Biochemist: An arginine wedged between a glycine and a proline marks this site on the DUF1659 domain-containing protein from Thermosyntropha. The target's sequence is: MAQSIPVQNDLVVLLENGTSTTGRPLTKRLSYKNVKLTASDDDVYAVAQGIIGLQEKNSLAVYKVSTVEITE

The binder is a nanobody, numbered sequentially along its chain, and it starts as: DVQLVESGGGLVQAGGSLGLSCAASGTIDNVLYVGWYRQAPGKQREMVATSTRLGRANYADSAKGRFTISRDNAKNTVYLQMNSLKPEDTAVYYCNYDKSLTPDEREDYWGQGTQVTVSS

This is the structural model for those sequences.
């Protein structure tokens, strides 16, 4: 039976970043690696909102990017 | 997968109004932007209006003050209200969902378009 073992979480925030010459919206990515594996989503989201509050660009999305190892 | 169907196009006299609708089917999670674009014969497709997932709208200069983008999340539908129409607004109008697959990958979904013709 295979197992999933968490190895890394990153916090990623996407911000608005203007438009291209063809009018497609552009984004800017902020990435914070190695978030504690035990941190709750509520805490991660609260930190993300704090970071967003210091940005001049408007937020679009907040992600937690999780890497897991699959082993036997 | 998202399938988009535009409706509401047609023939209208200059100064008139039209409301366009774009119904989405399938999964619409993680949509960063919705938008309306248009293409007149012999011209490149251009942005008319976009809205972020949080409702922040942006309009082309040619549309400001006349067009309004809105959405009804319960119906998975995006709207474009077009007022004070001019012959220059004649084009095929396409709706667009700009979906985030991952923080680094975006995928555009487009409808087949609806014709808007504004007569003088």

How do the two meet?

Structural biologist: That arginine is the target's R24, and it forms salt bridges with the binder's D98 and D108 in CDR3. The site is mostly strand, mixing nonpolar residues such as L14, P25 and L60 with charged ones such as E16 and R29. All three CDRs and part of the framework touch it. Every structure and every effect on binding here is computed, not measured.

Biochemist: What does T52N, in CDR2, do to the binder's affinity?

Structural biologist: It raises the predicted affinity. T52 rests against the target's E16 and L60, while asparagine keeps the L60 contact and hydrogen-bonds to E16. Its amide probably reaches the carboxylate better than threonine's short hydroxyl. The binder's Y33 also gains a hydrogen bond to E16, and the framework trades Y37's bond to the target's G23 backbone for a backbone bond between M47 and the target's T22. This variant becomes the current lead.

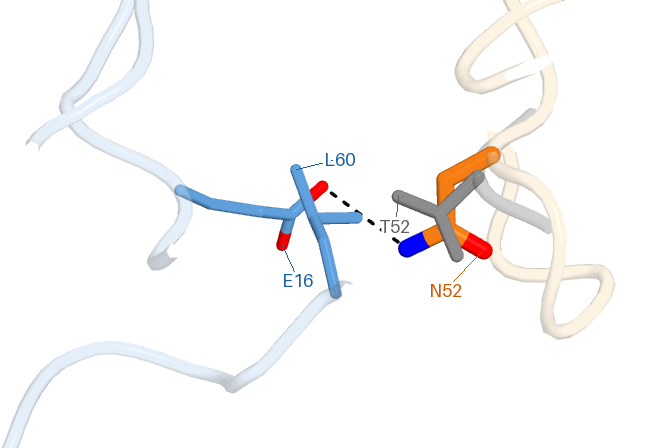
T52N, with the old side chain in gray, the new one in orange and the target's E16 and L60 in blue. Only one of the repeated predictions is pictured each time, with dashes for its possible hydrogen bonds; the text counts only contacts that most of the models share.

Biochemist: What would you expect from R53G in CDR2 together with D98S in CDR3?

Structural biologist: Expect weaker binding, likely. R53 lies against the target's L60 and hydrogen-bonds to its backbone, whereas glycine makes no lasting contact. Serine at 98 gives up the salt bridge and only grazes the target's R24. Either loss could be responsible, and neither substitution is kept.

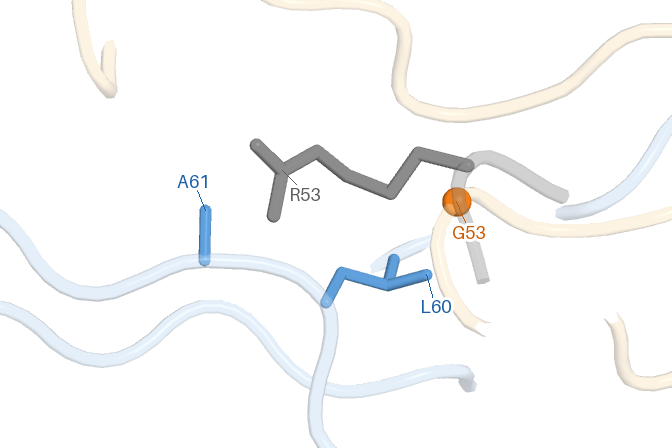
R53G beside the target's L60 and A61.

Biochemist: Does the R53M variant show enhanced affinity over the current lead?

Structural biologist: No, the predicted affinity is diminished. Methionine still lies against the target's L60, but its side chain cannot donate a hydrogen bond to the backbone. That suggests arginine's polar tip matters beyond the packing of its long stem.

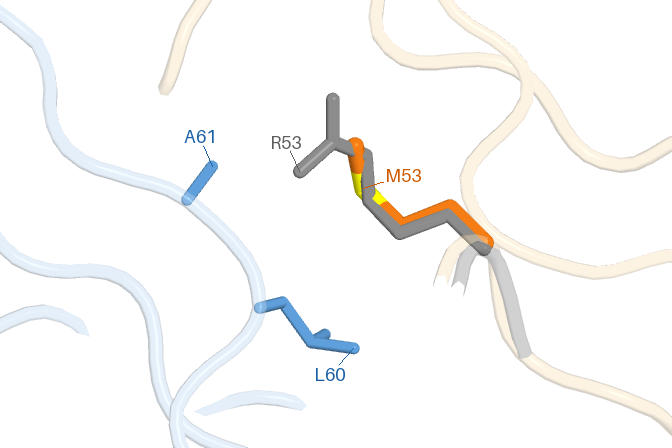
R53M near the target's L60 and A61.

Biochemist: Does L32F in CDR1, combined with D104S in CDR3, weaken binding?

Structural biologist: Yes, greatly, in the prediction. In the lead, L32 sits against the target's L14, and D104 lies along R29 and forms a salt bridge with it. The variant has no reliable modelled placement, so its contacts cannot be read. A bulkier ring and a lost charge pair are both plausible causes.

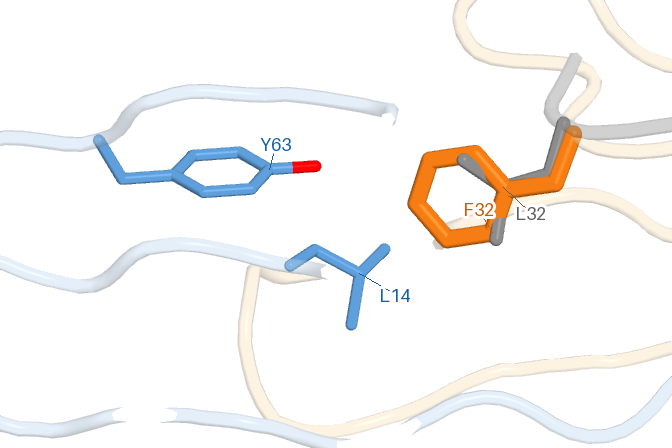
L32F with the target's L14 and Y63.

Biochemist: True or false: L54F, in CDR2, would boost affinity.

Structural biologist: True, predicted affinity goes up. L54 only brushes the target's S59, while phenylalanine settles against L60. The broad ring probably covers nonpolar surface that leucine leaves exposed. F54 joins N52 in the current lead.

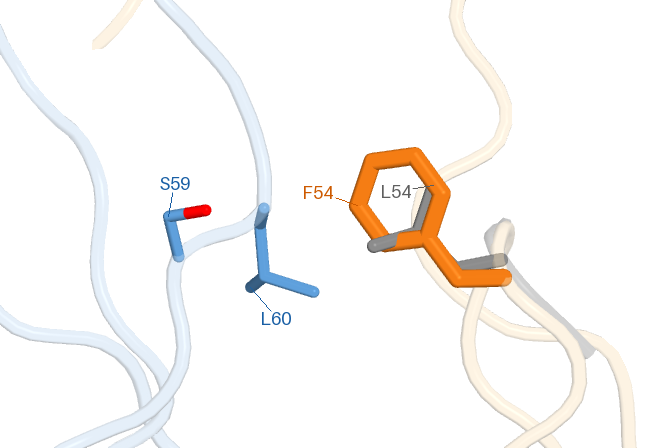
L54F beside the target's S59 and L60.

Biochemist: Is the R53I variant a stronger or weaker binder than the current lead?

Structural biologist: Weaker, as modelled. Isoleucine loses arginine's hydrogen bond to the target's L60 backbone and hardly reaches that residue at all. Taken with methionine, this suggests that a hydrophobic side chain cannot stand in for a long hydrogen-bond donor here.

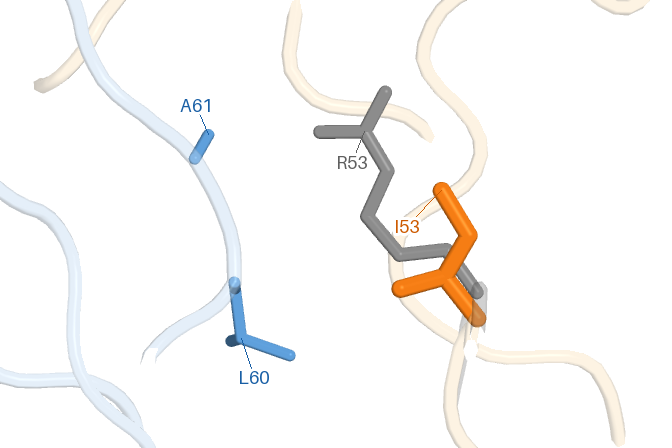
R53I near the target's L60 and A61.

Biochemist: What does L32W in CDR1, with S100F in CDR3, do to affinity?

Structural biologist: It lowers the computed affinity. Tryptophan leaves the target's L14, where L32 sits, for L60 and A61. Phenylalanine gives up S100's hydrogen bond to the target's Y63 and lies against L14 and T27, and the binder's D104 loses its packing on R29. The two large rings may disturb the fit despite their new contacts, though their effects cannot be separated.

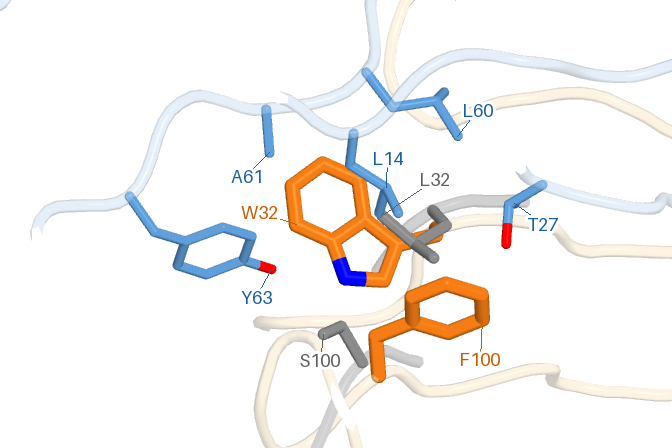
L32W and S100F among the target's L14, T27, L60, A61 and Y63.

Biochemist: What would you expect if Y33M, in CDR1, were applied?

Structural biologist: Expect much weaker binding, probably. Y33 hydrogen-bonds to the target's E16 and nestles against E16, P25 and L60, linking separate stretches of the chain. With methionine, the prediction finds no dependable arrangement for the complex. I infer that a flexible chain replaces neither the flat ring nor its hydroxyl.

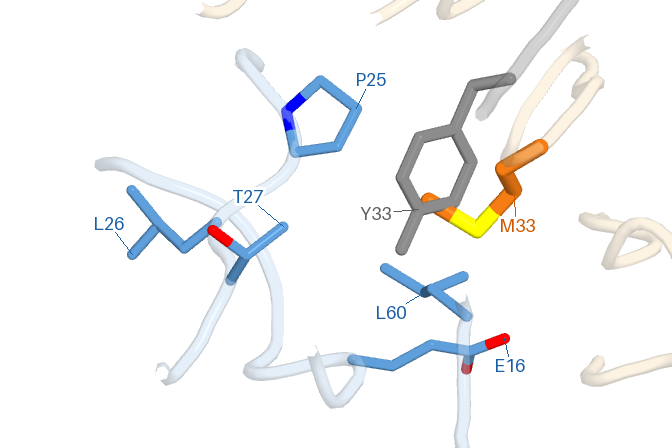
Y33M with the target's E16, P25 and L60 nearby.

Biochemist: Does the variant with Y33F and F54G show enhanced affinity?

Structural biologist: No, it is predicted to be sharply diminished. Phenylalanine at 33 keeps the target's P25 and L60 and adds T27, but loses tyrosine's hydrogen bond and packing with E16. Glycine at 54 removes the ring that covers L60. The binder's R56 gains a salt bridge to E16, which apparently does not compensate. With both changed, we cannot put a price on the hydroxyl alone.

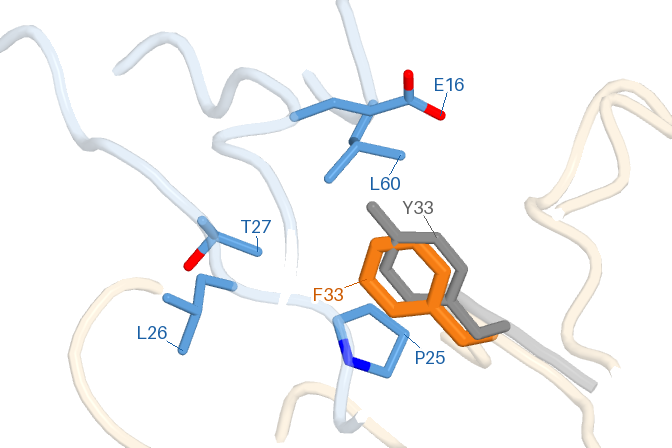
Y33F among the target's E16, P25, T27 and L60.

Biochemist: Does S100G weaken binding?

Structural biologist: No, predicted binding looks unaffected. Serine's hydrogen bond to the target's Y63 disappears, and glycine makes no consistent contact. That bond seems to add little, perhaps because water can satisfy the same groups. The lead retains S100.

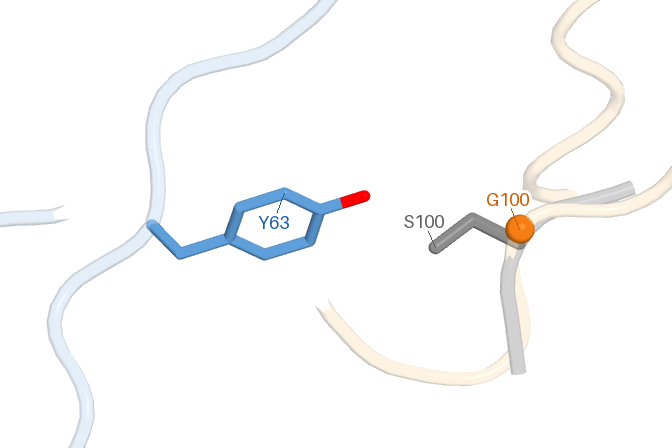
S100G beside the target's Y63.

Biochemist: True or false: N52Y would boost affinity.

Structural biologist: False; predicted affinity falls steeply. N52 hydrogen-bonds to the target's E16 and touches L60, while the tyrosine variant cannot be placed on the target with confidence. Threonine and asparagine are both accommodated, so the space may simply be too tight for a ring.

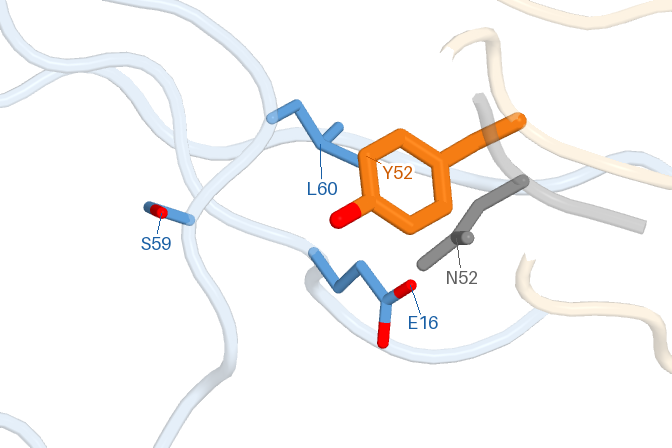
N52Y near the target's E16, S59 and L60.

Biochemist: Is the T50F variant, changed in CDR2, stronger or weaker than the current lead?

Structural biologist: Neither; it is computed to be about on par. Threonine and phenylalanine both rest on the target's P25, and the binder's Y37 regains its hydrogen bond to the G23 backbone. There seems to be room for a ring but no clear reward for it, so T50 stays.

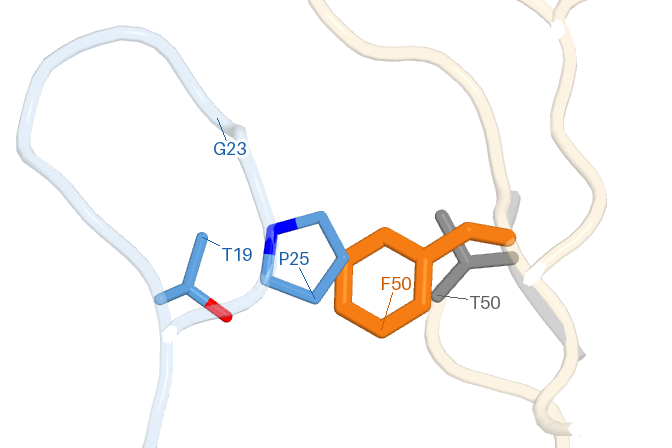
T50F with the target's T19, G23 and P25.

Biochemist: What do D98I and D104Y, both in CDR3, do to affinity?

Structural biologist: Together they raise it, in the prediction. D98's salt bridge to the target's R24 gives way to isoleucine lying against R24 and P25. D104's salt bridge to R29 gives way to tyrosine spanning V12, R29 and V65. Arginine has a hydrocarbon stem, and covering it along with nonpolar neighbors may be worth more than an exposed charge pair.

The surroundings shift too. The binder's Y37 now meets R24, and P103 reaches V65. Its R106 moves away from the like-charged R24 and onto L14, losing a hydrogen bond to the P25 backbone. Neither substitution can take sole credit, and both enter the current lead.

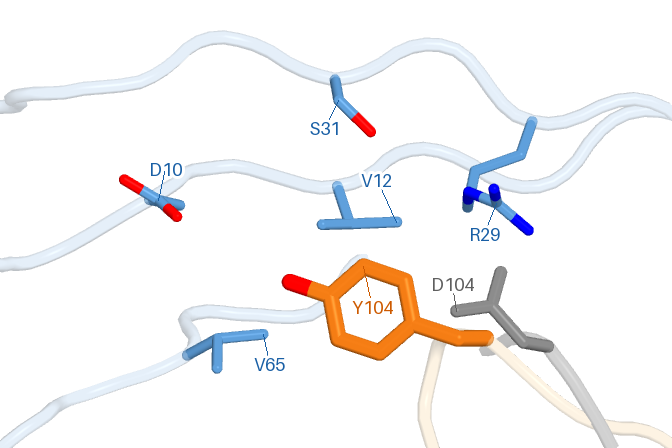
D104Y among the target's V12, R29 and V65.

Biochemist: What would you expect from the reversion F54L?

Structural biologist: Expect weaker binding, likely. The ring's contact with the target's L60 goes, and leucine again just skims S59. Phenylalanine's modelled advantage therefore persists with the altered CDR3.

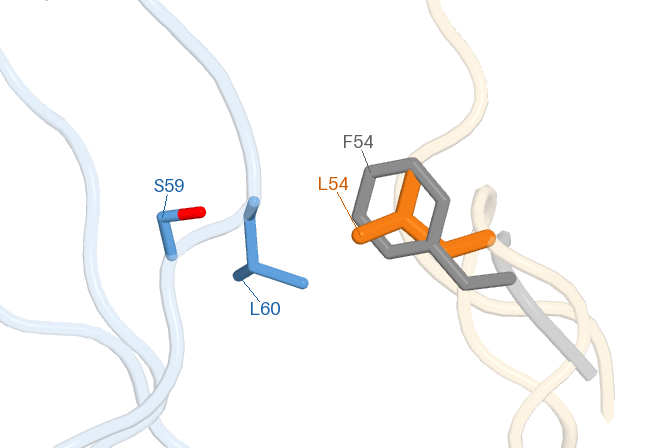
F54L beside the target's S59 and L60.

Biochemist: Does the F54E variant show enhanced affinity?

Structural biologist: No, the computed affinity is diminished. Glutamate finds no stable partner on the target, while phenylalanine lies on L60. A carboxylate presumably prefers water to a leucine surface.

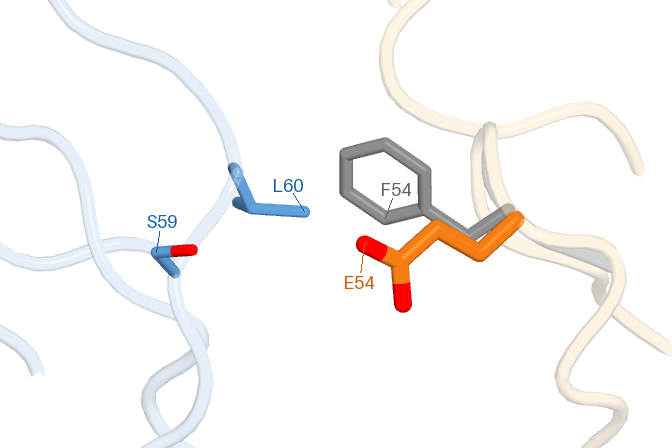
F54E near the target's S59 and L60.

Biochemist: Does Y33M weaken binding in the lead as it now stands?

Structural biologist: Yes, it is predicted to, though less severely than before. Methionine touches the target's E16, but lacks tyrosine's hydrogen bond and its contacts with P25 and L60. The binder's L32 and Y37 pick up L60 and P25 respectively, while Y37 leaves R24 and M47 loses its hold on T22 and G23. The altered CDR3 may help keep the complex together, but tyrosine is still favored.

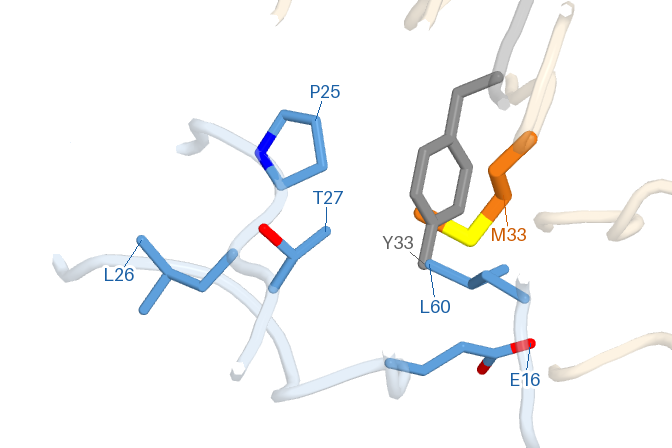
Y33M among the target's E16, P25 and L60.

Biochemist: True or false: I98V with P103T, both in CDR3, would boost affinity.

Structural biologist: False; modelled affinity goes down. I98 covers the target's R24 and P25, but the shorter valine scarcely meets R24. P103 lies across V12, Y63 and V65, whereas threonine keeps only Y63 and adds a hydrogen bond to R29. The binder's R106 also loses an unfavorable approach to R29. Reduced nonpolar packing probably outweighs those gains, though either position could be the cause.

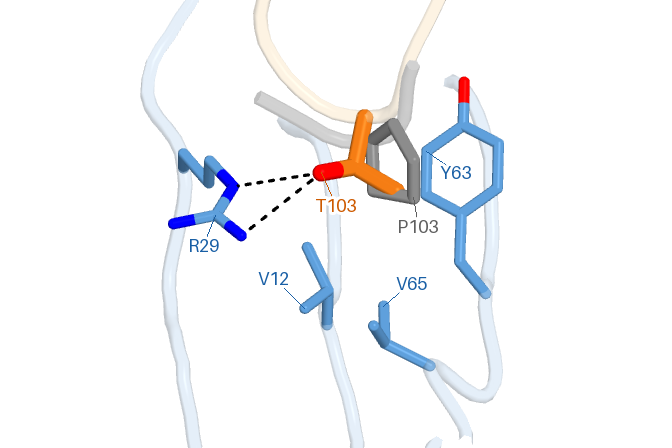
P103T with the target's V12, R29, Y63 and V65.

Biochemist: Is the F54D variant stronger or weaker than the current lead?

Structural biologist: Weaker, by prediction. Aspartate gives up the ring's contact with the target's L60 and forms nothing steady in return. Leucine falls short here too, so the likely common cause is leaving L60 uncovered, more than the charge itself.

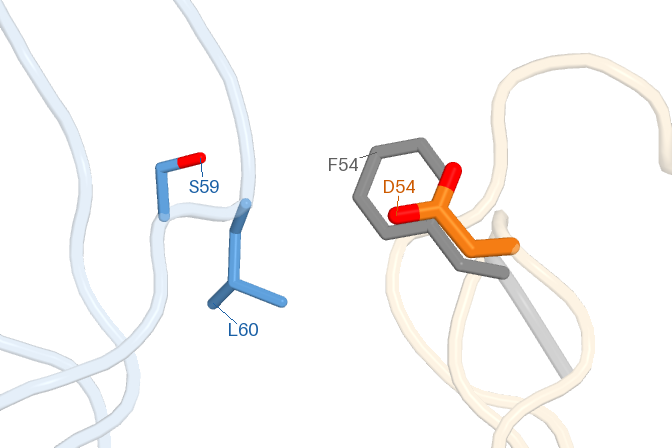
F54D beside the target's S59 and L60.

Biochemist: What does P103E do to affinity?

Structural biologist: Nothing meaningful; predicted affinity holds steady. Glutamate touches the same target residues as proline, V12, Y63 and V65, presumably through its methylene groups. The binder's R106 no longer sits close to the like-charged R29, without clear benefit. Keeping that patch covered seems to matter more than proline's ring. The lead keeps P103.

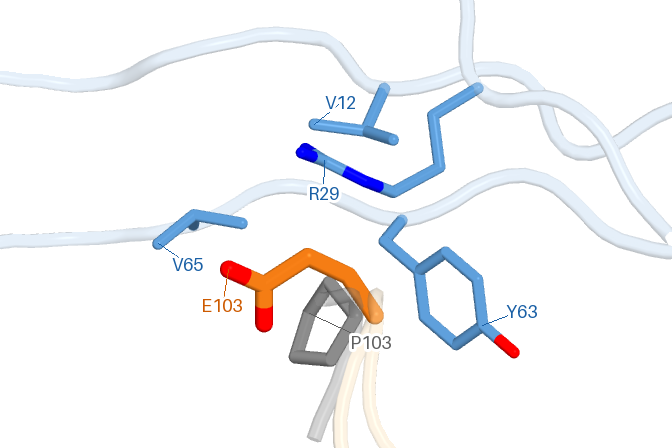
P103E among the target's V12, R29, Y63 and V65.

Biochemist: Which design comes out best overall?

Structural biologist: The one carrying T52N, L54F, D98I and D104Y. It is predicted to bind far better than the start, with a confidently modelled interface. Its sequence is: DVQLVESGGGLVQAGGSLGLSCAASGTIDNVLYVGWYRQAPGKQREMVATSNRFGRANYADSAKGRFTISRDNAKNTVYLQMNSLKPEDTAVYYCNYIKSLTPYEREDYWGQGTQVTVSS

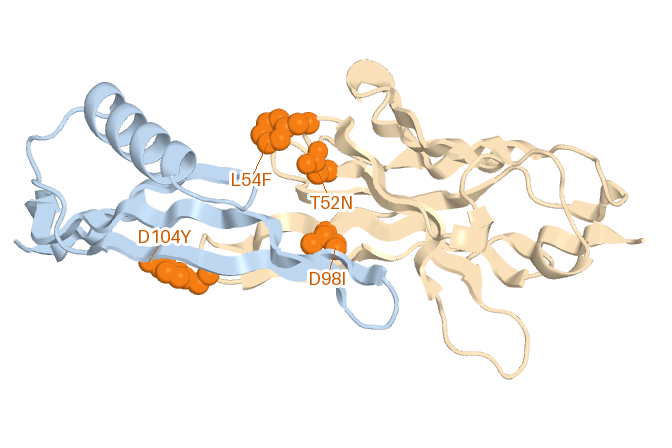
The whole final complex, with the target in pale blue, the binder in pale orange and the side chains that differ from the start as orange spheres.

Biochemist: So what does this target want from a binder?

Structural biologist: Around the target's E16 and L60, the predictions favor well-fitted hydrogen-bonding groups beside aromatic packing. The binder's Y33 supplies a ring against P25 and L60 and a hydroxyl for E16. Position 52 suits a compact amide that also reaches E16, position 53 a long donor such as arginine for the L60 backbone, and position 54 a ring lying on L60.

In CDR3, they favor the pairing of I98, over the target's R24 and P25, with Y104, over V12, R29 and V65, while D108 keeps a salt bridge to R24. Position 103 appears to need a side chain that covers V12, Y63 and V65, as proline and glutamate both do. Positions 50 and 100 have some latitude, accepting phenylalanine and glycine respectively.

The predictions argue against methionine at 33, a bulky ring at 52, nonpolar replacements at 53, and leucine or acids at 54. Aromatics at 32 and smaller side chains at 98 also fare poorly, though they appear only alongside other substitutions, so that warning is less certain.